The target was a MarR family transcriptional regulator from Haloferax, or possibly one domain of it. Its site combined a loop near the N-terminus, several helical residues, and strands and loops near the C-terminus. The binder was an antibody Fv.

Target sequence: MTPEQGGHTPLSPRAKQAFEHLQPIIDEYESGMPVTDARQQLQSADQDPDAVDELLNKGYLYEVEGRVYVT

Starting design: VH: QVQLQQSGPRLVRPSQTLSLTCAISGDSIDSNFSAWSWIRQSPSRGLEWLGRTLPRYEWTNDYAVSVKSRITVNPDTSRNQFTLQLNSVTPEDTALYYCARLVGDANRPNFSFDYWGQGTLVTVSS VL: QSALTQPASVSGSPGQSITISCTGTSSDAGRSHLVSWYQQHPDKAPKVLLYEATKRPSGVSSRFSGSKSGNTASLTISGLQAEDQADYHCSSFIGGGRWVFGGGTKLTVL

Predicted complex (target, then binder):
């Protein structure tokens, strides 16, 4: 693959771990996953539930009416 | 002012590859939280989303199931443009092709296509 | 055919209000939150009218409004004017980085 320069939005290690865990789960929800359930999923996996905030802030997740979607 | 300018051949023979380019002005292709998409329109199927490319910790592509085995969308940051390749075309691929920006601002992504190219009518026939 | 169902055509007289529906399947019930609406005049690219079902971008007339209930989103055009004669499309995010469009609605102003 030819490298593309720029355009990367890096995640902290905890947020990257969280995204890799959450993405396949959220993708099974056609109506989005409740944000509280996303945090609970992380807690149940011994991860930091506050990683959801970084994912929202960096545009990896999108929240509408209490539900999160993978952007 | 964001503008999307399309280019590419308008006639493609069956079994060949359809290739189109979308040049971006007024925005950067690697700007955070934007995705760069291809959408086509035909009388029989209306508007049909084909795929996108977007910057994350690496460039990511997502494609419609109907075309995922034949489609590639590539960013080109040095030219501030992105391309569509659709392989093995048939007359069913005849359509008006658009590129479009999907807005995804980290603070208020709105999941809509806010700027569109002018459209390129591609005819697939022998 | 389409994952989102719209009426093929609607019509109204100047000054009236009309409503265009956009309905997903039952498995799409929450997707009405992420419906966008586009206006397309002949030989022109679509232009976004509404996003997140009800929100209006800057520069779009308040005559265009949206609503949602269950898996149905609706676009209402009040005070119908001749320039509103166009095709109207809805779209929705369907997860996995993918979008779908409705089949489109042709609005005729009588």
């Amino acid at each position: 693959m030819t490298p593309e320069q720029g355009g990367h939005t890096p995640l902290s290690p905890r947020a990257k771990q969280a995204f890799e865990h959450l993405q396949p789960i959220i993708d099974e929800y056609e109506s989005g996953m409740p944000v509280t359930d996303a945090r609970q999923q992380l807690q149940s996996a011994d991860q930091d539930p506050d990683a959801v905030d970084e994912l929202l802030n960096k545009g990896y997740l999108y929240e509408v009416e209490g539900r999160v979607y993978v952007t | 002012q964001v503008q999307l300018q399309q280019s590419g051949p308008r006639l493609v023979r069956p079994s060949q590859t359809l290739s189109l380019t979308c040049a971006i002005s007024g925005d950067s292709i690697d700007s955070n939280f934007s995705a760069w998409s291809w959408i086509r329109q035909s009388p029989s199927r209306g508007l049909e989303w084909l795929g996108r490319t977007l910057p994350r910790y690496e460039w990511t592509n997502d494609y419609a199931v109907s075309v995922k085995s034949r489609i590639t969308v590539n960013p080109d940051t040095s030219r501030n443009q992105f391309t569509l390749q659709l392989n093995s075309v048939t007359p069913e691929d005849t359509a008006l092709y658009y590129c479009a920006r999907l807005v995804g601002d980290a603070n208020r992504p709105n999941f809509s296509f806010d700027y569109w190219g002018q459209g390129t009518l591609v005819t697939v026939s022998s | 055919q389409s994952a989102l169902t719209q009426p093929a055509s609607v019509s109204g007289s100047p000054g009236q209000s009309i409503t265009i529906s956009c309905t997903g399947t039952s498995s799409d019930a929450g997707r009405s939150h992420l419906v966008s609406w586009y206006q397309q005049h002949p030989d022109k690219a679509p232009k976004v009218l509404l996003y997140e079902a009800t929100k209006r971008p800057s520069g779009v007339s308040s005559r265009f409004s949206g609503s949602k209930s269950g898996n149905t989103a609706s676009l209402t055009i009040s005070g119908l004017q001749a320039e509103d004669q166009a095709d109207y499309h809805c779209s929705s995010f369907i997860g996995g980085g993918r979008w779908v469009f409705g089949g489109g609605t042709k609005l005729t102003v009588l």

Nothing was measured in a lab: the structures and the effect of every edit were computed predictions. Numbering runs sequentially along each chain, not by an antibody scheme. Binder residues are marked heavy or light, and unmarked numbered residues belong to the target.

At the start, CDR-H1 lay against the target's N-terminal loop, while CDR-H2 reached Tyr60 and the last residue, Thr71. CDR-H3 and the light chain together covered Tyr62, Val64 and Tyr69. Each candidate was made from the best design so far, called the incumbent.

## Candidate 1: heavy Y57L

Per the model, heavy Y57L probably did not alter affinity. The CDR-H2 tyrosine had rested on Leu11, Lys16 and Tyr60, with its backbone hydrogen-bonded to His8 and Tyr60. Leucine kept only the packing on Leu11 and Lys16, suggesting that a smaller hydrophobic group sufficed. The starting design remained the incumbent.

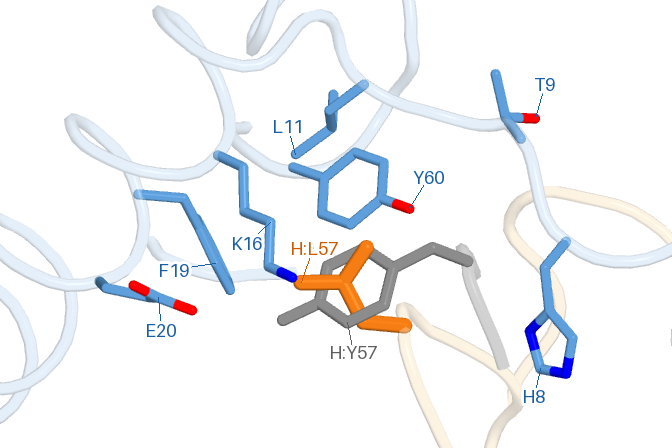
Heavy Y57L is shown near Leu11, Lys16 and Tyr60, with the old side chain gray, the new one orange and target residues blue. The close-ups each come from a single predicted structure, whose polar contacts are dashed; some don't hold up in repeat predictions, and the text doesn't count them.

## Candidate 2: heavy R56G/F111V

Judged against the incumbent, the heavy R56G/F111V variant's predicted hold was far looser. The CDR-H2 arginine had lain against Tyr60 and hydrogen-bonded to the Thr71 backbone, while the CDR-H3 phenylalanine touched Tyr62 and Thr71. The variant could not be placed reliably. Shrinking both side chains plausibly removed support around Thr71.

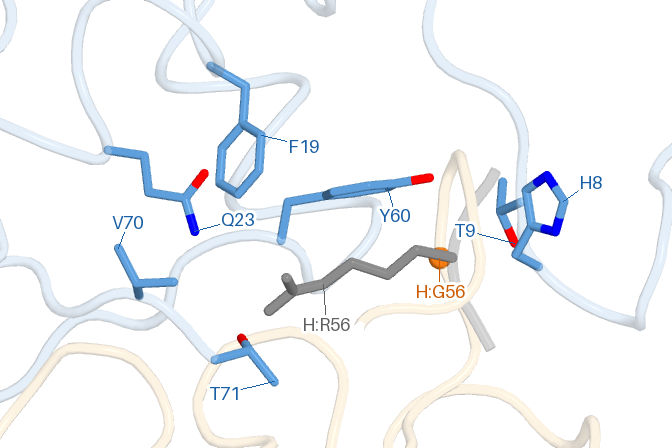
Heavy R56G is shown with target Phe19, Tyr60 and Thr71.

## Candidate 3: heavy R56F/N110W/F111L, light G30Y

Heavy R56F/N110W/F111L with light G30Y was predicted to be strongly affinity-reducing, and no trustworthy structure emerged. Phenylalanine could not supply the arginine's hydrogen bond to Thr71, and leucine removed a ring beside Tyr62. Large rings also replaced heavy Asn110, which had grazed Tyr62, and light Gly30, whose backbone had bonded to Ser31. Any of these could have contributed.

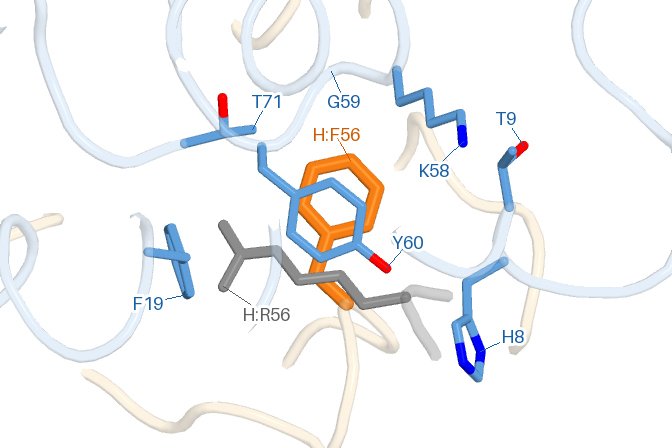
Heavy R56F appears beside target Gly59, Tyr60 and Thr71.

## Candidate 4: light H33G

According to the model, light H33G probably left affinity unchanged. The CDR-L1 histidine had leaned on Val64, which glycine hardly reached, so that packing appeared dispensable. The edit was not kept.

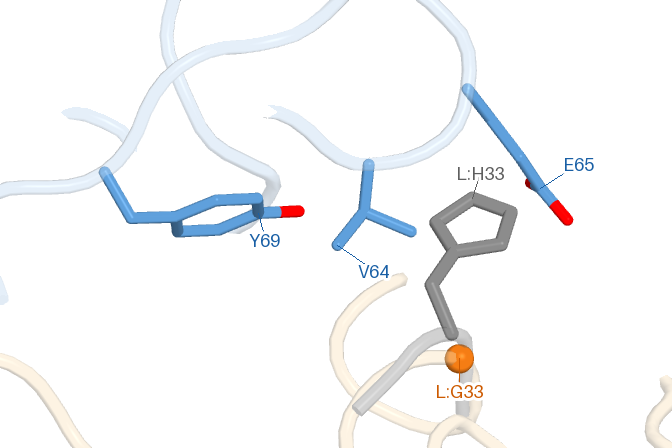
Light H33G is drawn with target Val64, Glu65 and Tyr69.

## Candidate 5: heavy R56L/F111P

Compared with the incumbent, heavy R56L/F111P had a looser predicted hold. Its position was too uncertain to show what became of the contacts with Tyr60, Tyr62 and Thr71. Leucine lacks arginine's hydrogen-bonding group and proline restricts the backbone, so either edit might have been costly.

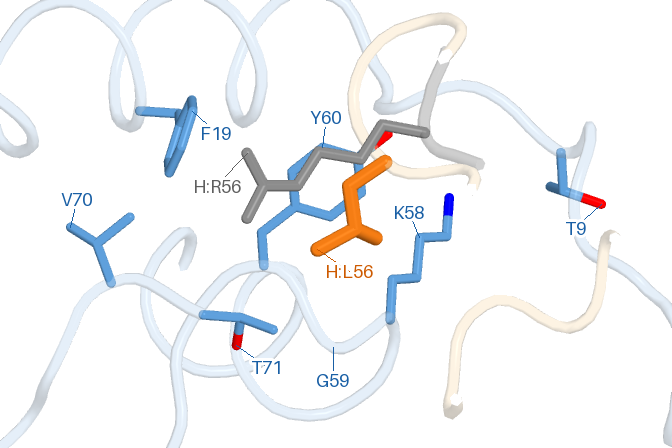
Heavy R56L is shown near target Phe19, Tyr60 and Thr71.

## Candidate 6: heavy D30Y/Y57L/G104H/F111M

The prediction for heavy D30Y/Y57L/G104H/F111M was affinity-enhancing. In CDR-H3, heavy Gly104 had made no stable contact, whereas histidine packed against Gly59 and Thr71 and hydrogen-bonded to both, reaching Gly59 through its backbone. Heavy Met111 kept Tyr62 but let go of Thr71.

In CDR-H1, heavy Tyr30 traded the aspartate's contacts with Gly7 for packing on His8. Heavy Leu57 retained the tyrosine's packing partners without its backbone bonds. The histidine offered a tempting explanation, but no edit was isolated as the cause. All four entered the new incumbent.

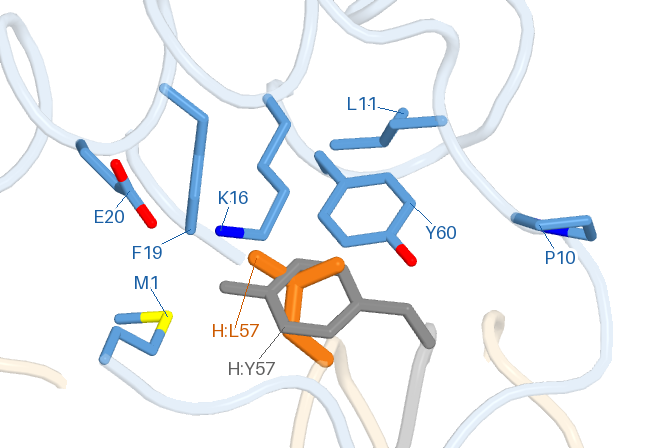
Heavy Y57L appears among target Leu11, Lys16, Phe19 and Tyr60.

## Candidate 7: heavy P55L

In the model, heavy P55L probably made no difference to affinity. The CDR-H2 proline had only brushed Gly7, and leucine settled against His8. Other packing appeared, but heavy His104 lost contacts with Gly59 and Thr71, perhaps cancelling the gains. The incumbent stood.

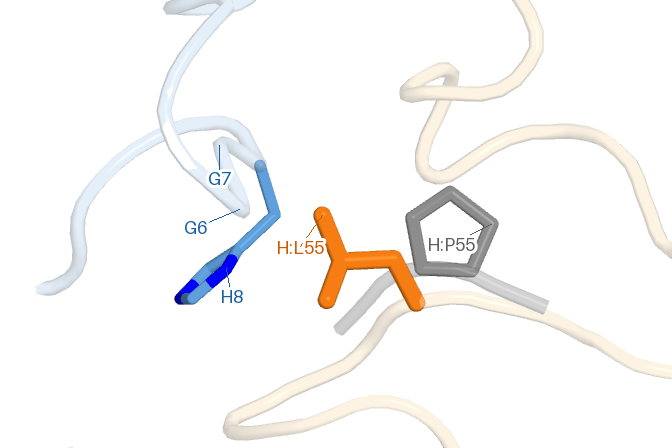
Heavy P55L is drawn beside target Gly6, Gly7 and His8.

## Candidate 8: heavy N32Y, light D28T/L34M/G96R

With heavy N32Y and light D28T/L34M/G96R, the modelled hold was neither firmer nor looser than the incumbent's. Heavy Tyr32 exchanged a hydrogen bond to Thr9 for packing on Thr9 and Lys58. Light Thr28 lost Ser31, light Met34 lost Val64 while keeping Tyr62 and Tyr69, and light Arg96 packed against Asp27, which glycine had only skimmed. These trades may have balanced, and none was kept.

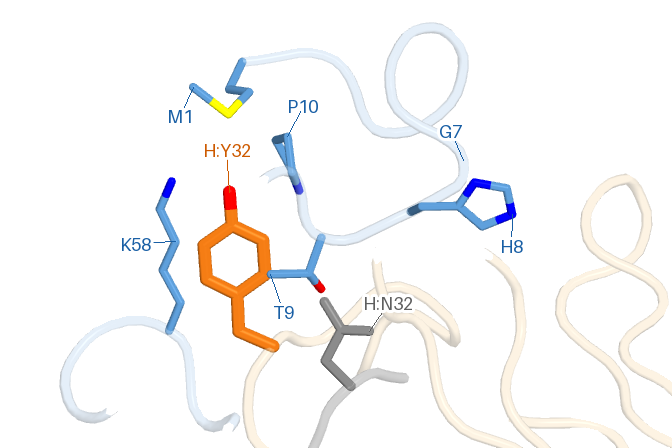
Heavy N32Y is shown with target His8, Thr9 and Lys58.

## Candidate 9: light S27H/G30S

Light S27H/G30S was computed to be affinity-neutral. In CDR-L1, the original serine had grazed Glu30, and the glycine Ser31 and Tyr69. Neither replacement made a lasting contact, but there had apparently been little to lose. The incumbent was unchanged.

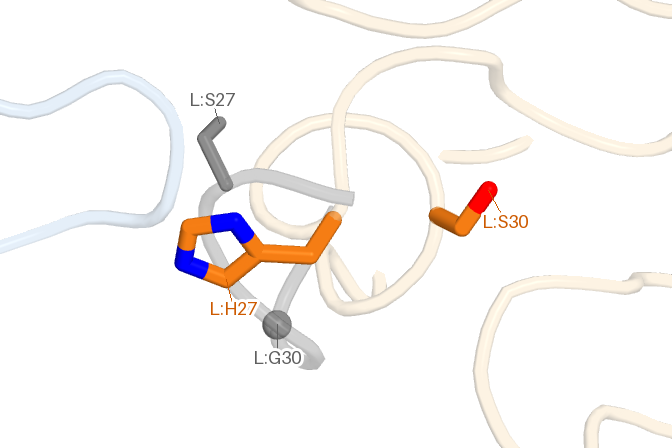
Light S27H/G30S is shown with the old binder overlaid on the new pose and no target residue near enough to draw.

## Candidate 10: heavy R56Y/N110W

Per the model, heavy R56Y/N110W probably lowered affinity sharply. No dependable arrangement was available to inspect. Losing the arginine's contacts with Tyr60 and Thr71, or forcing tryptophan in beside Tyr62, could each have explained the drop.

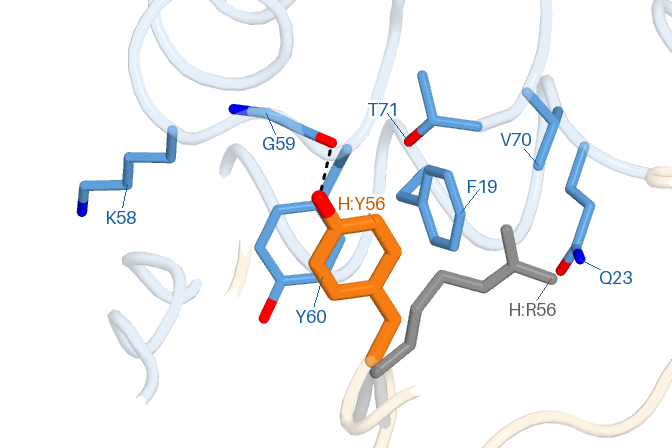
Heavy R56Y appears near target Phe19, Tyr60 and Thr71.

## Candidate 11: heavy N110G

Against the incumbent, the heavy N110G variant's predicted hold was far firmer. Asparagine and glycine both barely reached Tyr62. Elsewhere, heavy Phe33 gained packing on Lys58, while hydrogen bonds from heavy His104 to Thr71 and light His33 to Glu65 disappeared.

These contacts did not explain so large a gain. Glycine permits backbone angles that other residues resist, so it may have let CDR-H3 sit with less strain. This candidate became the incumbent.

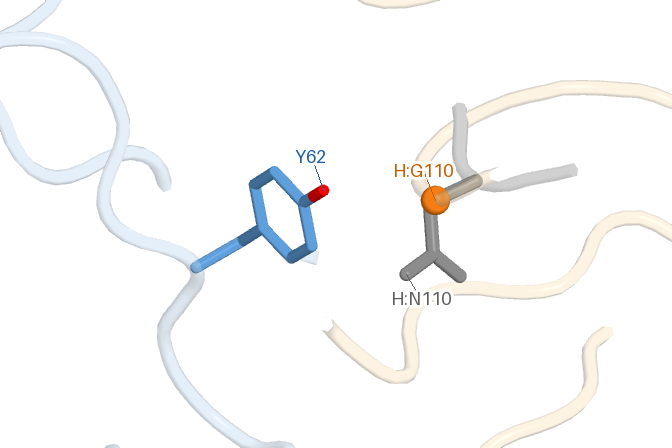
Heavy N110G is drawn beside target Tyr62.

## Candidate 12: light D28Q

The model marked light D28Q as affinity-neutral. A faint contact with Ser31 gave way to an equally faint one with Glu30, suggesting that the negative charge mattered little here. The edit was not carried forward.

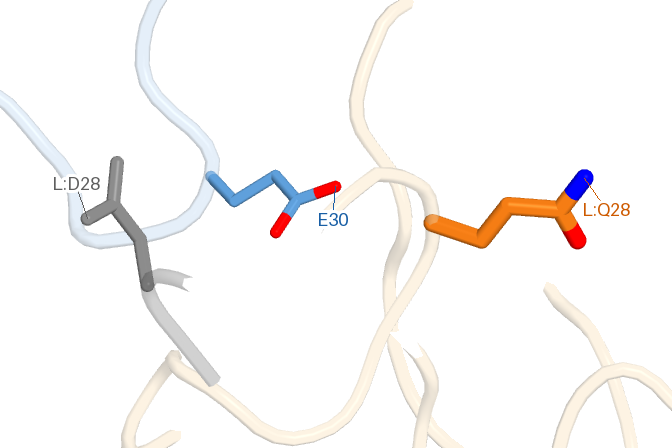
Light D28Q is shown near target Glu30, with the old binder overlaid on the new pose.

## Candidate 13: heavy H104S

Heavy H104S probably did not change affinity, as modelled. Serine still touched Thr71 but lost the histidine's packing and hydrogen bond at Gly59. Those contacts therefore seemed unnecessary in this background, a caution against crediting histidine alone for the gain in candidate 6. The incumbent kept histidine.

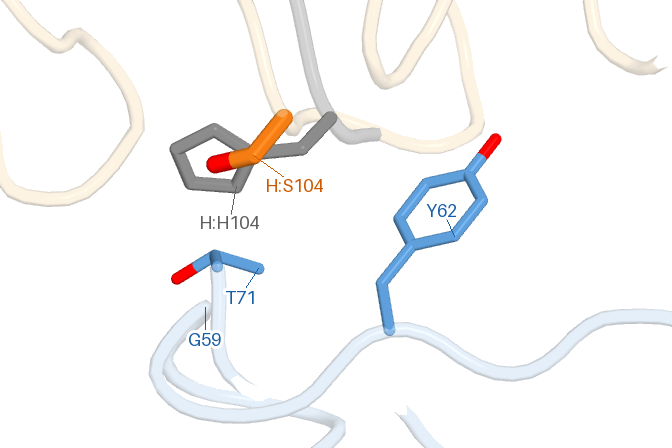
Heavy H104S appears with target Gly59, Tyr62 and Thr71.

## Candidate 14: light S26I

The light S26I variant was expected to hold about as firmly as the incumbent. Serine had skimmed Glu30, and isoleucine found no steady partner. Glu65 gained a hydrogen bond from light His33 and a salt bridge with light Lys68, without evident benefit. The incumbent stayed.

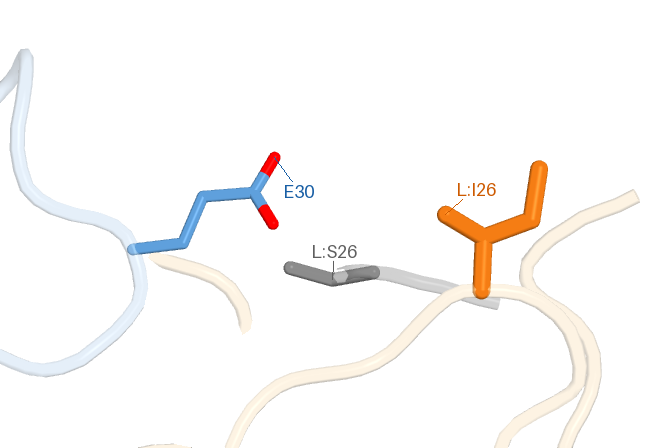
Light S26I is drawn near target Glu30.

## Candidate 15: heavy R52W, light S32N

Heavy R52W with light S32N was predicted to be affinity-reducing. The CDR-H2 arginine had hydrogen-bonded to the Thr71 backbone, but tryptophan scarcely met that residue. Light Asn32 lost the serine's marginal contacts with Glu30, Ser31 and Tyr69, and the binder shifted on the target. The lost arginine bond seemed the likelier cause, though the edits were not separated.

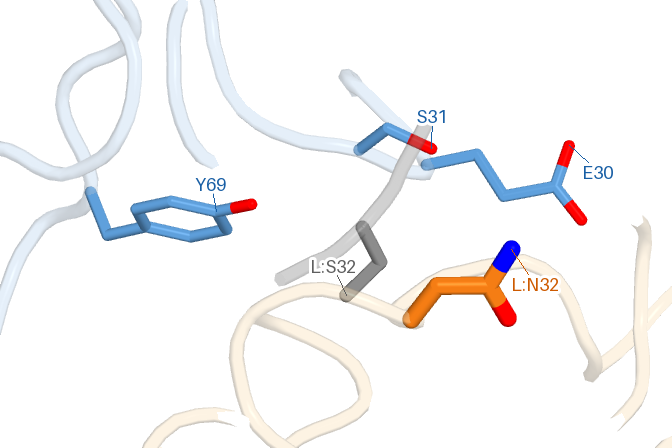
Light S32N is shown with target Glu30, Ser31 and Tyr69.

## Candidate 16: heavy H104R, light H33G

By the model's estimate, heavy H104R with light H33G probably left affinity as it was. Arginine preserved the bond to the Gly59 backbone and added one to Thr71, but heavy Arg56 lost its own bonds to Thr71, as if the two arginines competed. Light Gly33 gave up packing on Val64 and Glu65. Neither edit was kept.

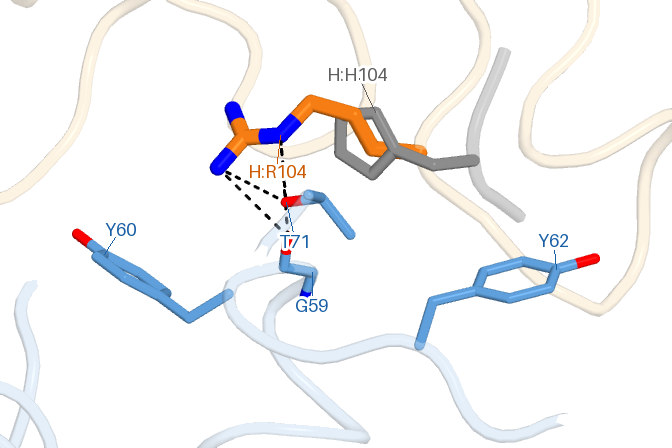
Heavy H104R appears among target Gly59, Tyr60, Tyr62 and Thr71.

## Candidate 17: heavy Y30D, light S32F

Judged against the incumbent, heavy Y30D with light S32F had a firmer predicted hold. The tyrosine had packed on His8, whereas the restored aspartate touched Gly7 and His8 and made a backbone-to-backbone hydrogen bond with the latter. Heavy Asn32 and the heavy Arg56 backbone also gained bonds to His8.

Light Phe32 made no steady contact where serine had made faint ones. A closer fit to the N-terminal loop may have driven the gain, but neither edit could be credited alone. Both were kept.

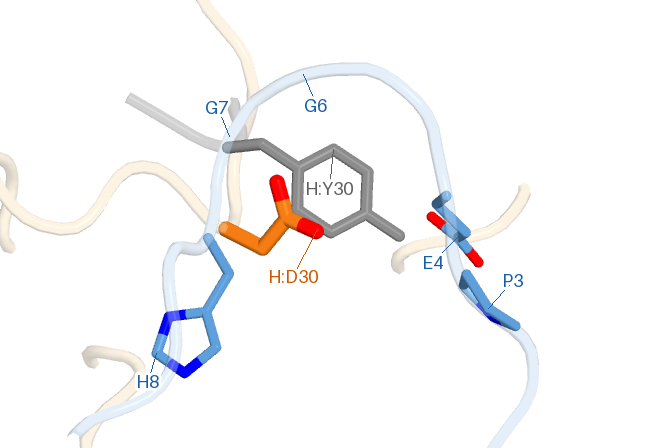
Heavy Y30D is drawn with target Gly6, Gly7 and His8.

## What the predictions favored

Candidate 17 was the best overall, with a predicted hold far firmer than the starting design's. It differed from the start by heavy Y57L/G104H/N110G/F111M and light S32F.

Final design: VH: QVQLQQSGPRLVRPSQTLSLTCAISGDSIDSNFSAWSWIRQSPSRGLEWLGRTLPRLEWTNDYAVSVKSRITVNPDTSRNQFTLQLNSVTPEDTALYYCARLVHDANRPGMSFDYWGQGTLVTVSS VL: QSALTQPASVSGSPGQSITISCTGTSSDAGRFHLVSWYQQHPDKAPKVLLYEATKRPSGVSSRFSGSKSGNTASLTISGLQAEDQADYHCSSFIGGGRWVFGGGTKLTVL

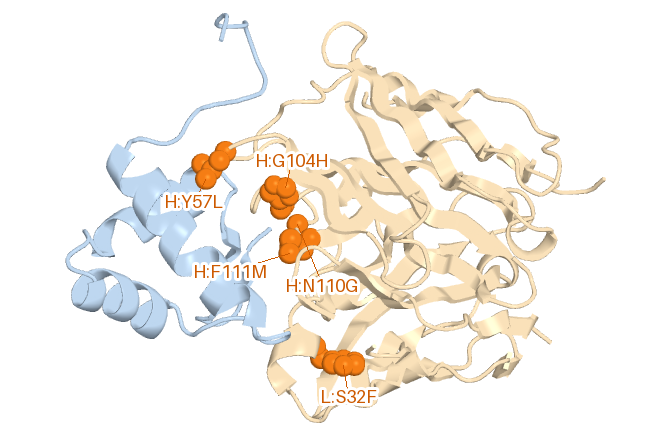
The whole final complex shows the target in pale blue, the binder in pale orange and side chains that differ from the start as orange spheres.

The predictions favored arginines at heavy 52 and 56, where long side chains could donate hydrogen bonds to the Thr71 backbone. Heavy Asp30 and Asn32 supplied polar contacts to the N-terminal loop, and heavy Phe33 covered Asn57 through Gly59. The strand surface of Tyr62, Val64 and Tyr69 met hydrophobic groups from heavy Met111, light Leu34 and light Phe93, along with a hydrogen bond from light Glu52.

The clearest single preference was glycine at heavy 110. Heavy 57 accepted tyrosine or leucine, and heavy 104 accepted polar residues as different as histidine, serine and arginine. Edits confined to CDR-L1 changed little.

The predictions argued against replacing either arginine, putting tryptophan at heavy 110, or putting valine, leucine or proline at heavy 111. Those edits appeared only in combinations, so their separate costs remained unknown. The favored pattern kept both arginines on Thr71, hydrophobic cover over the target's strands and glycine at heavy 110.